Mutating a minibinder against a MaoC-like protein

The target is a MaoC-like domain-containing protein from the Patescibacteria group, and the sequence used may be just one domain of it. Its site is a patch of beta strands and an adjoining loop, with exposed aliphatic side chains among serines and charged residues.

Target sequence: MKFEDINVGYETEPVLCSFSEEDIKAFAKLSGDQSPLHLDDGFARTKGYKGRLAHGLLVASKFSYLVGMVIPGKDSLYLSQNLNFHRPILAGEKFKVKGTVVSKSESTKIVEIKMEIFDSEGRVAVEGRALVKII

Starting binder, 89 residues: GKKLSPKEAYEEAKKLNLSSDAIIFLDFLAENGADAIVEVLTEEEIKRFYSVILRQYKYYKNKNSKAAEIYKYILKILRYYYKKKRKKQ

The predicted pose of the binder on its target:
């Protein structure tokens, strides 16, 4: 998406996502985060969850999908990202990822994007804000 | 007087509802550090941005001293890093 085509207030079409147990295991191996909270349903249940949880950063990795593939896309440089984790996402749980253009700087070509992940019940699970430069 | 931090300038710019150009740049400084200017902005982009901020400074200079102070802060940073950018060439 060209900088000129990015409008303040634009909302991406929400994308339905999930991470399988295999996806979570692969991320655990890649990241090194082998916590039993993510790998062992029994352990997760002792902590009050219905089963193992996807890593917060794995769930948030869908924000990288938004930046790199949707808005602004391939001609982007990811400058900063903050993240707040409100609710966990279970292995296999369906969730939705959405981005909203909050503001843009014509002179620097930097765009501010609000990013949200909604759990299967429609509650905000992860939220964040990114600064992205169109190059 | 007092030397503003990028974070303090960002928060003040938001309270004053300054331009997106100012607010986004201050956010970038607060999040990435000012030295990132050399890596992220081209010499041409720095010059163009400076022109934009200078016009905004002139507009507020006699209308809102707090706003003018924020724009002046940005101009000072841009002058420093413009010189630094040219030296890397």
């Amino acid at each position: 998406m060209k900088f000129e085509d990015i409008n303040v207030g634009y909302e991406t079409e929400p994308v339905l996502c999930s991470f399988s147990e295999e996806d979570i295991k692969a991320f655990a191996k890649l990241s090194g985060d082998q916590s039993p909270l993510h790998l062992d349903d029994g352990f997760a249940r002792t902590k009050g969850y219905k089963g193992r949880l996807a890593h917060g950063l794995l769930v948030a990795s869908k924000f990288s999908y938004l930046v790199g593939m949707v808005i602004p896309g391939k001609d982007s440089l990811y400058l900063s990202q903050n993240l707040n984790f409100h609710r966990p996402i279970l292995a296999g749980e369906k969730f939705k990822v959405k981005g909203t253009v909050v503001s843009k700087s014509e002179s620097t070509k930097i765009v501010e994007i609000k990013m949200e992940i909604f759990d299967s019940e429609g509650r905000v699970a992860v939220e964040g804000r990114a600064l992205v430069k169109i190059i | 007087g007092k030397k503003l931090s990028p974070k303090e300038a960002y928060e003040e710019a938001k309270k004053l509802n300054l331009s997106s150009d100012a607010i986004i740049f201050l956010d970038f400084l607060a999040e990435n550090g000012a030295d990132a200017i050399v890596e992220v902005l081209t010499e041409e982009e720095i010059k163009r941005f400076y022109s934009v901020i200078l016009r905004q400074y002139k507009y507020y200079k006699n209308k809102n001293s707090k706003a003018a102070e924020i724009y002046k802060y940005i101009l000072k940073i841009l002058r420093y890093y413009y010189k630094k950018k040219r030296k890397k060439q």

All structures and effects on binding described here were computed, and none was measured in an experiment.

At the start, the binder's helix 2 lay against the strands, with Ile24 on the target's Ile110 and Ser103 to Ser105, and Phe28 on its Leu79. Binder Asp21 hydrogen bonded to the target's Ser105 to Ser107, where a strand runs into the loop. From helix 3, Val40 touched the target's Leu79 and Lys133, while helix 4 supplied a salt bridge from Glu45 to Lys133 and further loop contacts. Each design below was made from, and compared with, the best one so far, called the parent. Mutations always refer to the binder.

1. L41A had essentially no predicted effect. Leu41, in a binder loop, had only grazed the target's Thr108 and Lys133, and alanine grazed Lys133 alone. Neighbouring Val40 traded its packing on Lys133 for a backbone hydrogen bond to it and picked up the target's Leu77. Leucine was apparently contributing little at this stage. The parent was kept.

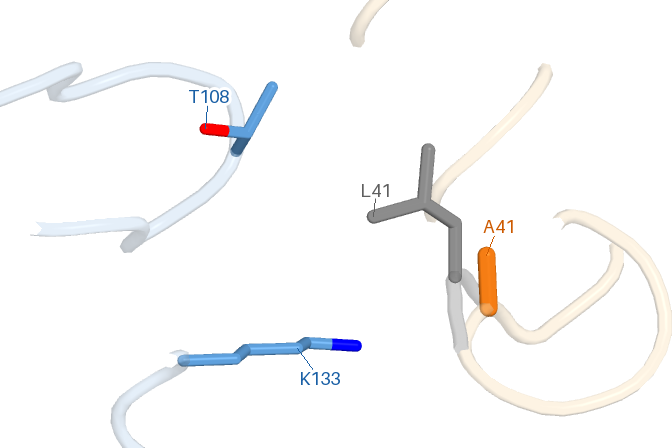
L41A beside target Thr108 and Lys133, with the old side chain in gray, the new one in orange and target residues in blue. Only one of the repeated predictions is pictured each time, with dashes for its possible hydrogen bonds; the text goes by what most predictions agree on, which may be fewer bonds.

2. The predicted effect of S20Y was negative. Ser20, on helix 2, had lightly brushed the target's Ser103, Lys104 and Ser105. With tyrosine the complex could not be modelled confidently, so there were no new contacts to explain the loss, and the mutation was dropped.

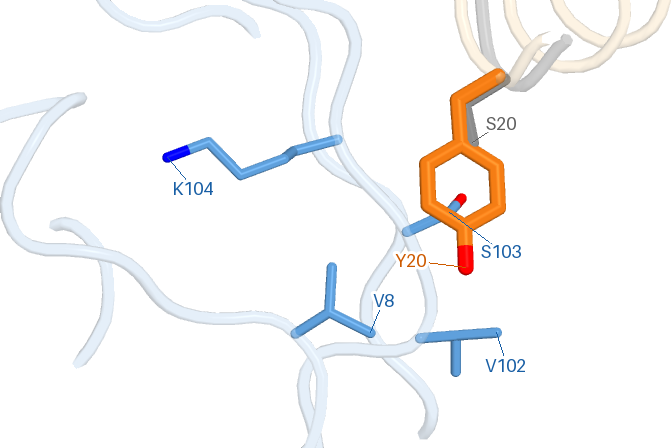
S20Y with target Val8, Val102, Ser103 and Lys104.

3. For F28H, the predicted effect was negative. Phe28 on helix 2 had rested against the target's Leu79, and the histidine design had no reliable placement. A smaller, more polar ring is plausibly a poorer partner for leucine. Phenylalanine stayed.

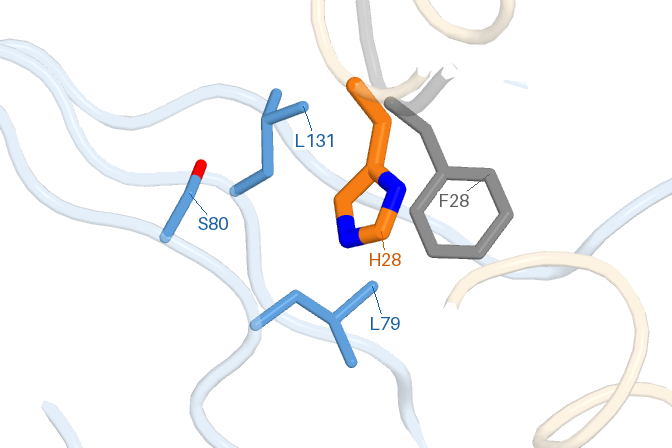
F28H with target Leu79, Ser80 and Leu131.

4. I24W+F49H had a strongly negative predicted effect. Ile24 had fitted against the target's Ile110 and Ser103 to Ser105, while Phe49 on helix 4 had covered its Ser107 and Thr108. No trustworthy binding mode emerged. Tryptophan may have been too large for the space isoleucine filled, but its effect could not be separated from the histidine's. Neither was kept.

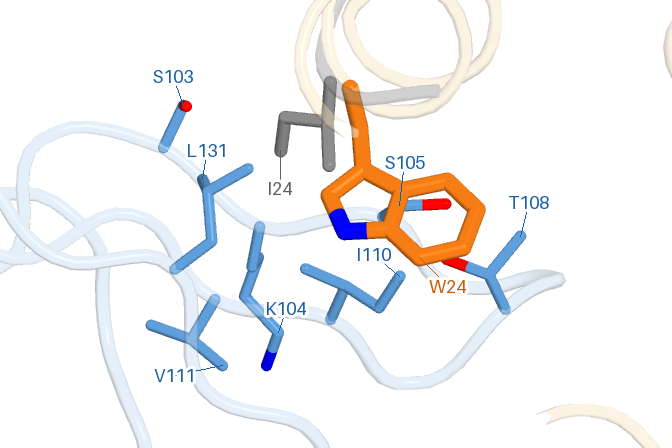
I24W laid onto the earlier design's pose, with target Ser103 to Ser105, Thr108, Ile110, Val111 and Leu131.

5. With D21E+E31S, the predicted effect was positive. Glu21 kept the aspartate's hydrogen bonds to the target's Ser105 and Ser107 and to the backbone of Glu106 and Ser107, and it also packed against Ser105. An extra methylene can add such contact while leaving a carboxylate to accept hydrogen bonds. Further along helix 2, Ser31 only skimmed the target's Ser80, where Glu31 had packed, and binder Tyr10 gained a hydrogen bond to the target's Arg129. Either mutation could have supplied the benefit, and the pair became the new parent.

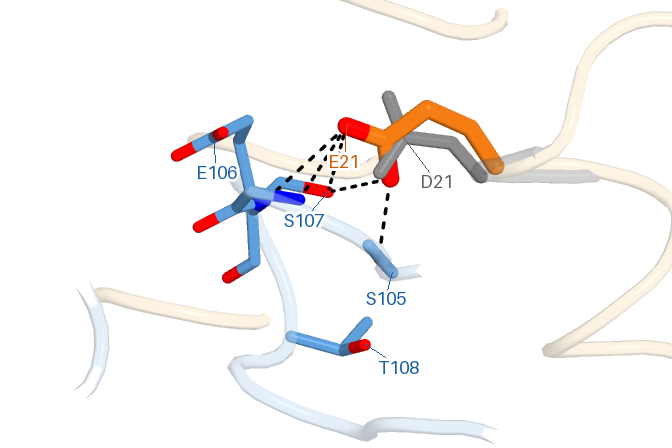
D21E with target Ser105, Glu106, Ser107 and Thr108.

6. V40Q+E45D gave a negative predicted effect. Gln40 still touched the target's Leu79 but lost valine's packing on Lys133, while Asp45 preserved the salt bridge to that lysine. Elsewhere, binder Leu41 shifted from Thr108 to Lys133 and Arg48 gained a hydrogen bond to the Ser107 backbone, but Asn32 stopped packing on Leu79 and Tyr10 lost its bond to Arg129. Keeping the charge pair was not enough, perhaps because the surrounding fit suffered. The parent stood.

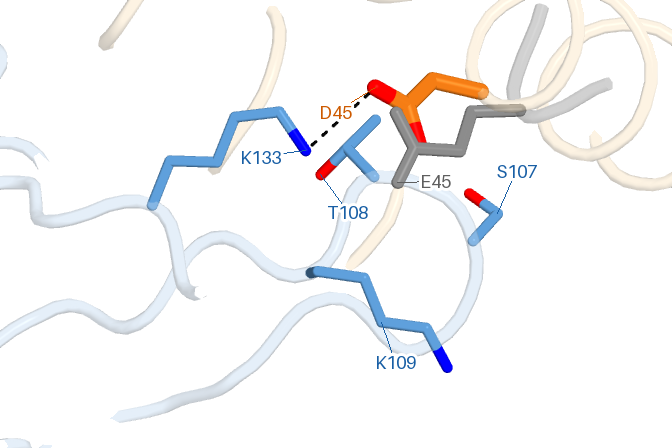
E45D with target Ser107, Thr108, Lys109 and Lys133.

7. The predicted effect of E21T+F28Y was strongly negative. Glu21 had held the target's loop and Phe28 its Leu79, and with both replaced the binder could not be placed with confidence. Threonine lacks glutamate's reach and charge, and tyrosine brings a hydroxyl to a nonpolar contact. Either might have done the damage, and both were discarded.

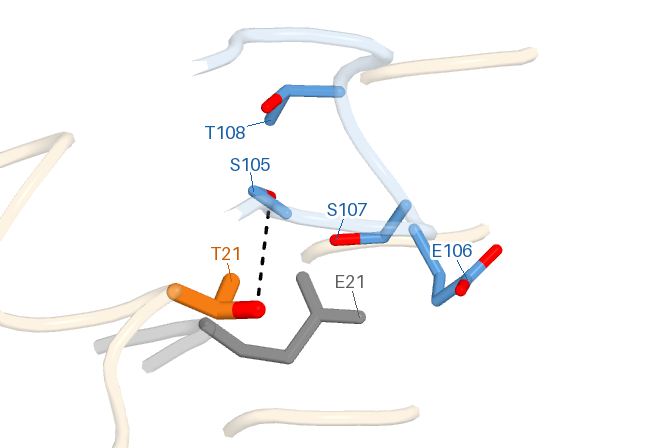
E21T with target Ser105, Glu106, Ser107 and Thr108.

8. R48A+F49A produced a positive predicted effect. On helix 4, Ala48 packed against the target's Ser107 as arginine had, whereas Ala49 made only slight contact with Ser107 and Thr108, which phenylalanine had covered. New packing appeared elsewhere, with binder Phe28 on the target's Ile110, Leu41 on Lys133 and Glu45 on Thr108. Removing bulk opposite the loop may have let the binder settle more closely. It also removed a positive charge that had been near the target's Lys109 in the starting design. The two mutations were carried forward together, their separate contributions unknown.

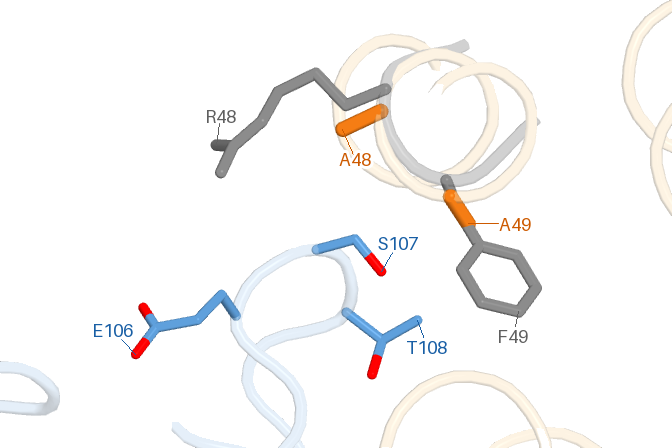
R48A+F49A with target Glu106, Ser107 and Thr108.

9. F28T came out with a negative predicted effect. The phenyl ring now spanned the target's Leu79 and Ile110, but threonine reached only Ile110. Together with the histidine result, this suggested that the position needed both size and nonpolar character. The parent was unchanged.

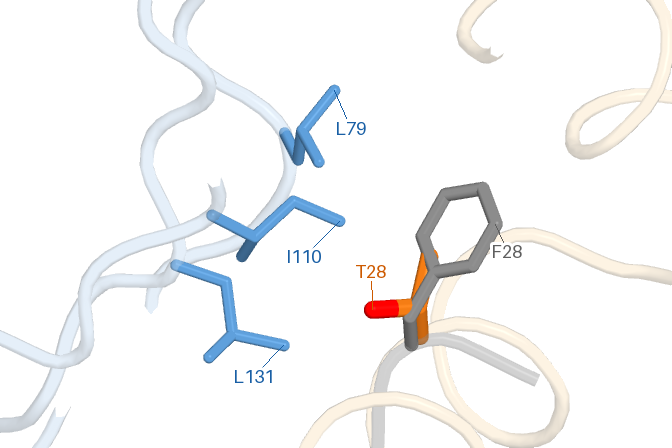
F28T with target Leu79, Ile110 and Leu131.

10. For R55K, the predicted effect was neutral. Neither arginine nor lysine at this helix 4 position made a lasting contact with the target, although binder Glu45 gained packing on the target's Ser107. Exchanging one positive side chain for another away from the interface seemed to matter little, and Arg55 remained.

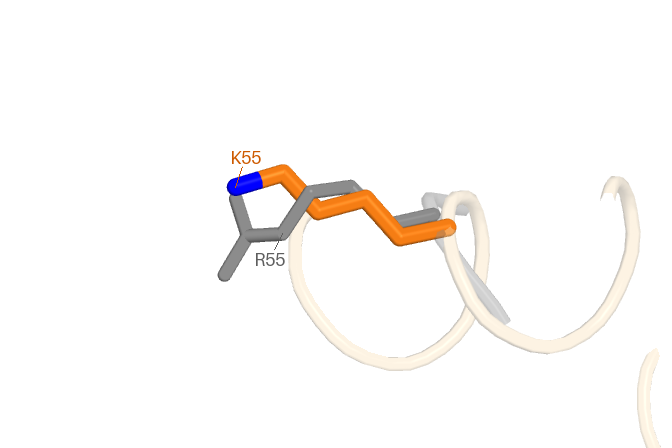
R55K, with no target residue close enough to be drawn.

11. I24V+A49M had a negative predicted effect. Val24 touched the same target residues as isoleucine, Ser103 to Ser105 and Ile110, with one carbon fewer. Met49 packed on the target's Ser107, and binder Leu41 lost its packing on Lys133. Valine may have filled its space less well, or renewed bulk at position 49 may have disturbed the fit. The pair was not adopted.

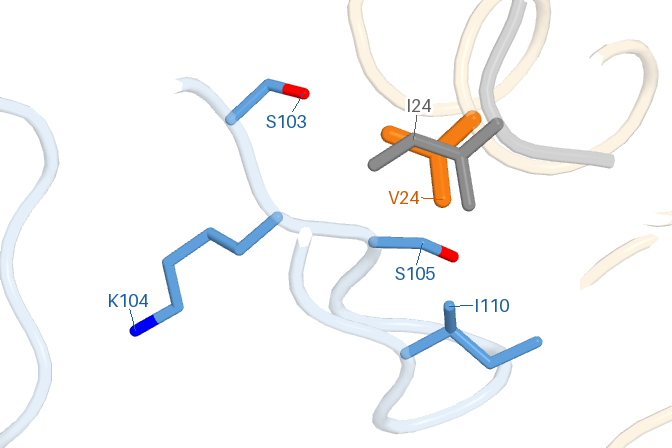
I24V with target Ser103, Lys104, Ser105 and Ile110.

12. With E21H, the predicted effect was negative and large. Glutamate's hydrogen bonds to the target's Ser105, Ser107 and loop backbone all disappeared, and histidine merely leaned on Glu106. A new bond from binder Ser20 to the Lys104 backbone did not compensate. This single mutation was the clearest evidence that the loop favored a carboxylate, probably because one can accept several hydrogen bonds at once from hydroxyls and backbone amides. Glu21 was retained.

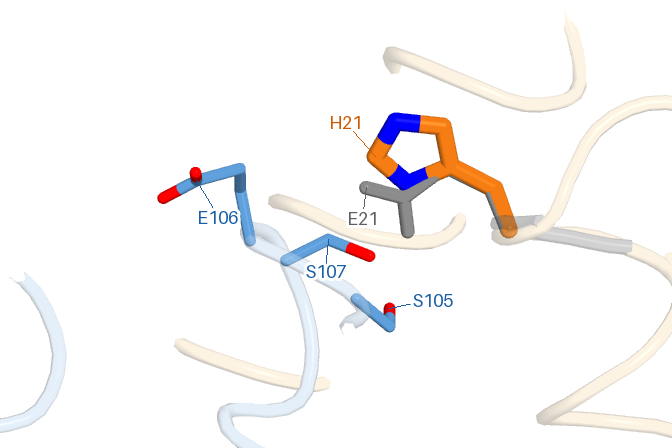
E21H with target Ser105, Glu106 and Ser107.

13. A strongly negative predicted effect followed V40P. Valine had packed on the target's Leu79 and Lys133, whereas proline packed on Leu77 and Leu79. The losses extended to helix 2, where Phe28 left the target's Ile110 and Asn32 lost both its packing on Leu79 and its hydrogen bond to that residue's backbone. Proline restricts the backbone and has no amide hydrogen, so it may have distorted helix 3 and shifted the neighbouring contacts. It was rejected.

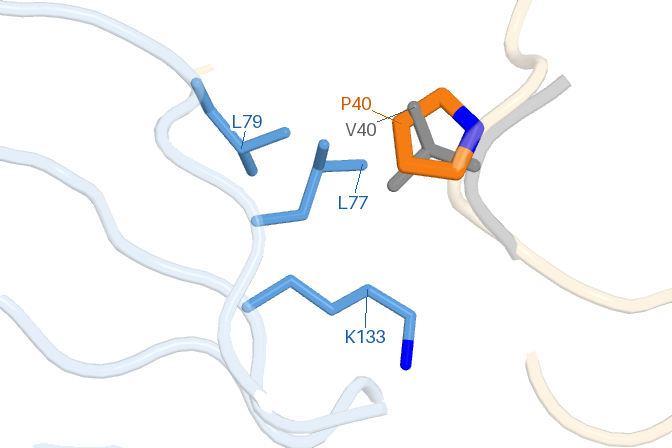
V40P with target Leu77, Leu79 and Lys133.

14. The predicted effect of V40A was negative. Alanine made a backbone hydrogen bond to the target's Lys133 but gave up valine's packing on both Leu79 and Lys133. A methyl group was probably too small to span the leucine and the aliphatic stem of the lysine, as valine's branched side chain could. Val40 stayed in the parent.

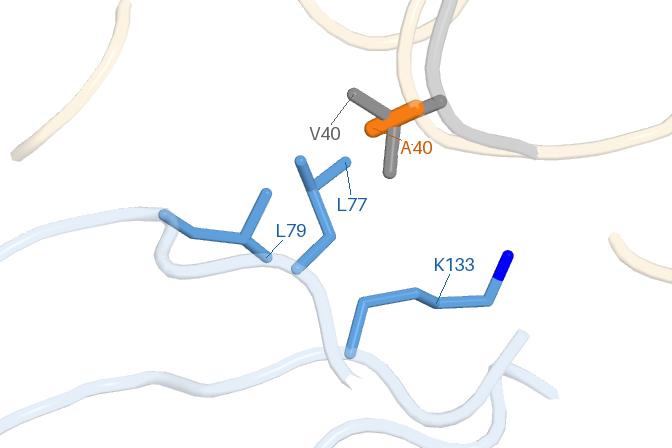
V40A with target Leu77, Leu79 and Lys133.

15. For Y10W+L41M, the predicted effect was strongly negative. Tyr10 on helix 1 had no persistent target contact in this parent, and tryptophan just brushed the target's Arg129. Leu41 had been packed against the target's Thr108 and Lys133, but methionine only grazed Thr108, and binder Glu45 lost its packing on that threonine too. Leucine may have mattered more here than in design 1, when its contacts were slight, though tryptophan could also have upset the binder's own packing. Both mutations were dropped.

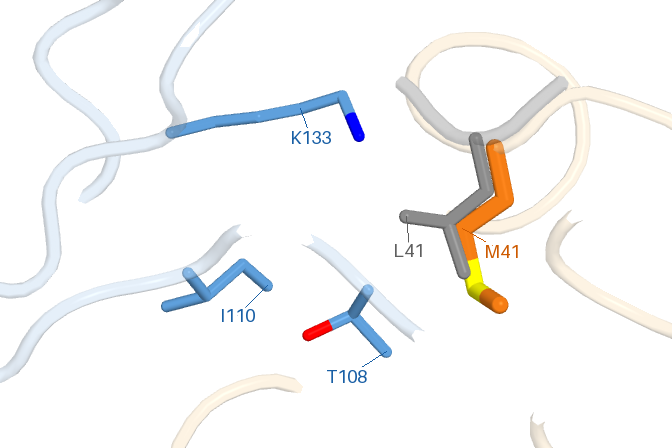
L41M with target Thr108, Ile110 and Lys133.

16. Y10D+S20Y gave a negative predicted effect. Asp10, like the tyrosine it replaced, had no stable contact with the target. Tyr20 was placed this time, packing on the target's Val8 and Ser103 where serine had only skimmed Ser103 and Lys104, but binder Asp27 lost its packing on Leu131. The ring might have nudged helix 2 out of position, which would also fit design 2, although Y10D may have contributed. The parent was kept.

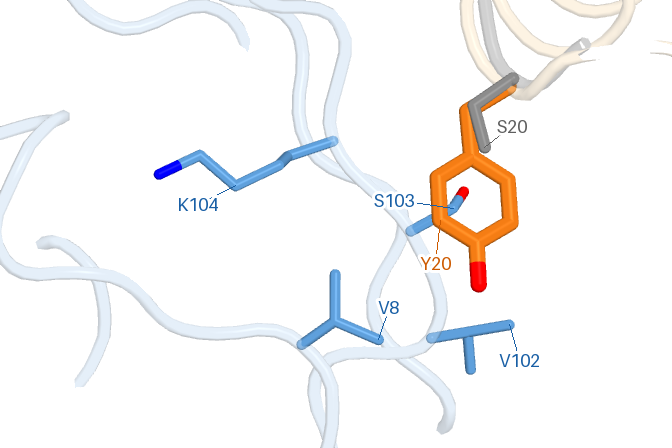
S20Y with target Val8, Val102, Ser103 and Lys104.

17. I53H had a positive predicted effect. Neither residue at this helix 4 position contacted the target consistently, and the only gain was packing of binder Glu45 on the target's Ser107. That contact had also appeared with the neutral R55K, so the contacts did not explain the improvement. This design became the parent.

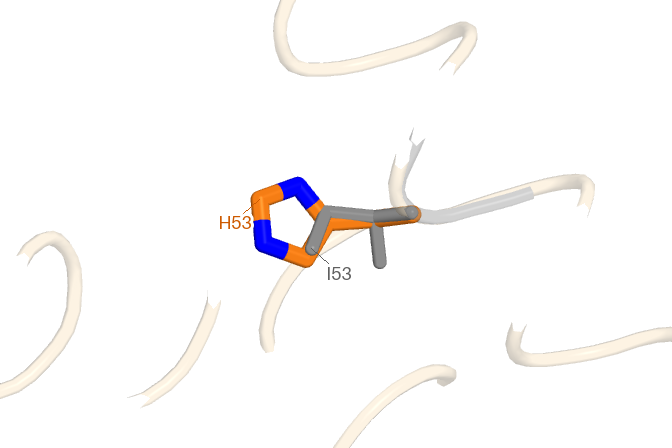
I53H, with no target residue close enough to be drawn.

The best design overall carried D21E+E31S+R48A+F49A+I53H. Its predicted binding was far better than that of the starting design, and its interface was modelled with confidence.

Final binder: GKKLSPKEAYEEAKKLNLSSEAIIFLDFLASNGADAIVEVLTEEEIKAAYSVHLRQYKYYKNKNSKAAEIYKYILKILRYYYKKKRKKQ

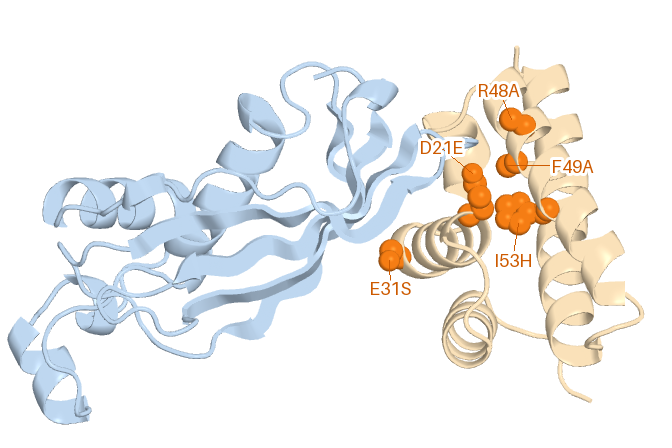
The whole final complex, with the target in pale blue, the binder in pale orange and side chains that differ from the start as orange spheres.

For this target, the predictions favored a carboxylate at binder position 21, hydrogen bonded to the target's Ser105, Ser107 and loop backbone. Over the strands they favored well-fitted nonpolar side chains, with Phe28 across the target's Leu79 and Ile110, and Val40 between Leu79 and Lys133. Ile24 on the target's Ile110 and Leu41 on its Thr108 and Lys133 also looked worth keeping, though the evidence for them came from paired mutations. Binder Asn32 bonded to the Leu79 backbone and Glu45 paired with Lys133 completed the interface, but neither was tested alone. Opposite the target's loop, small residues at 48 and 49 were favored as a pair, and His53 helped for no evident reason.

The predictions argued against replacing the acid at 21, putting a smaller or more polar residue at 28, placing alanine or proline at 40, and using tyrosine at 20. Less certainly, they also disfavored tryptophan at 24 and a return to bulk at 49.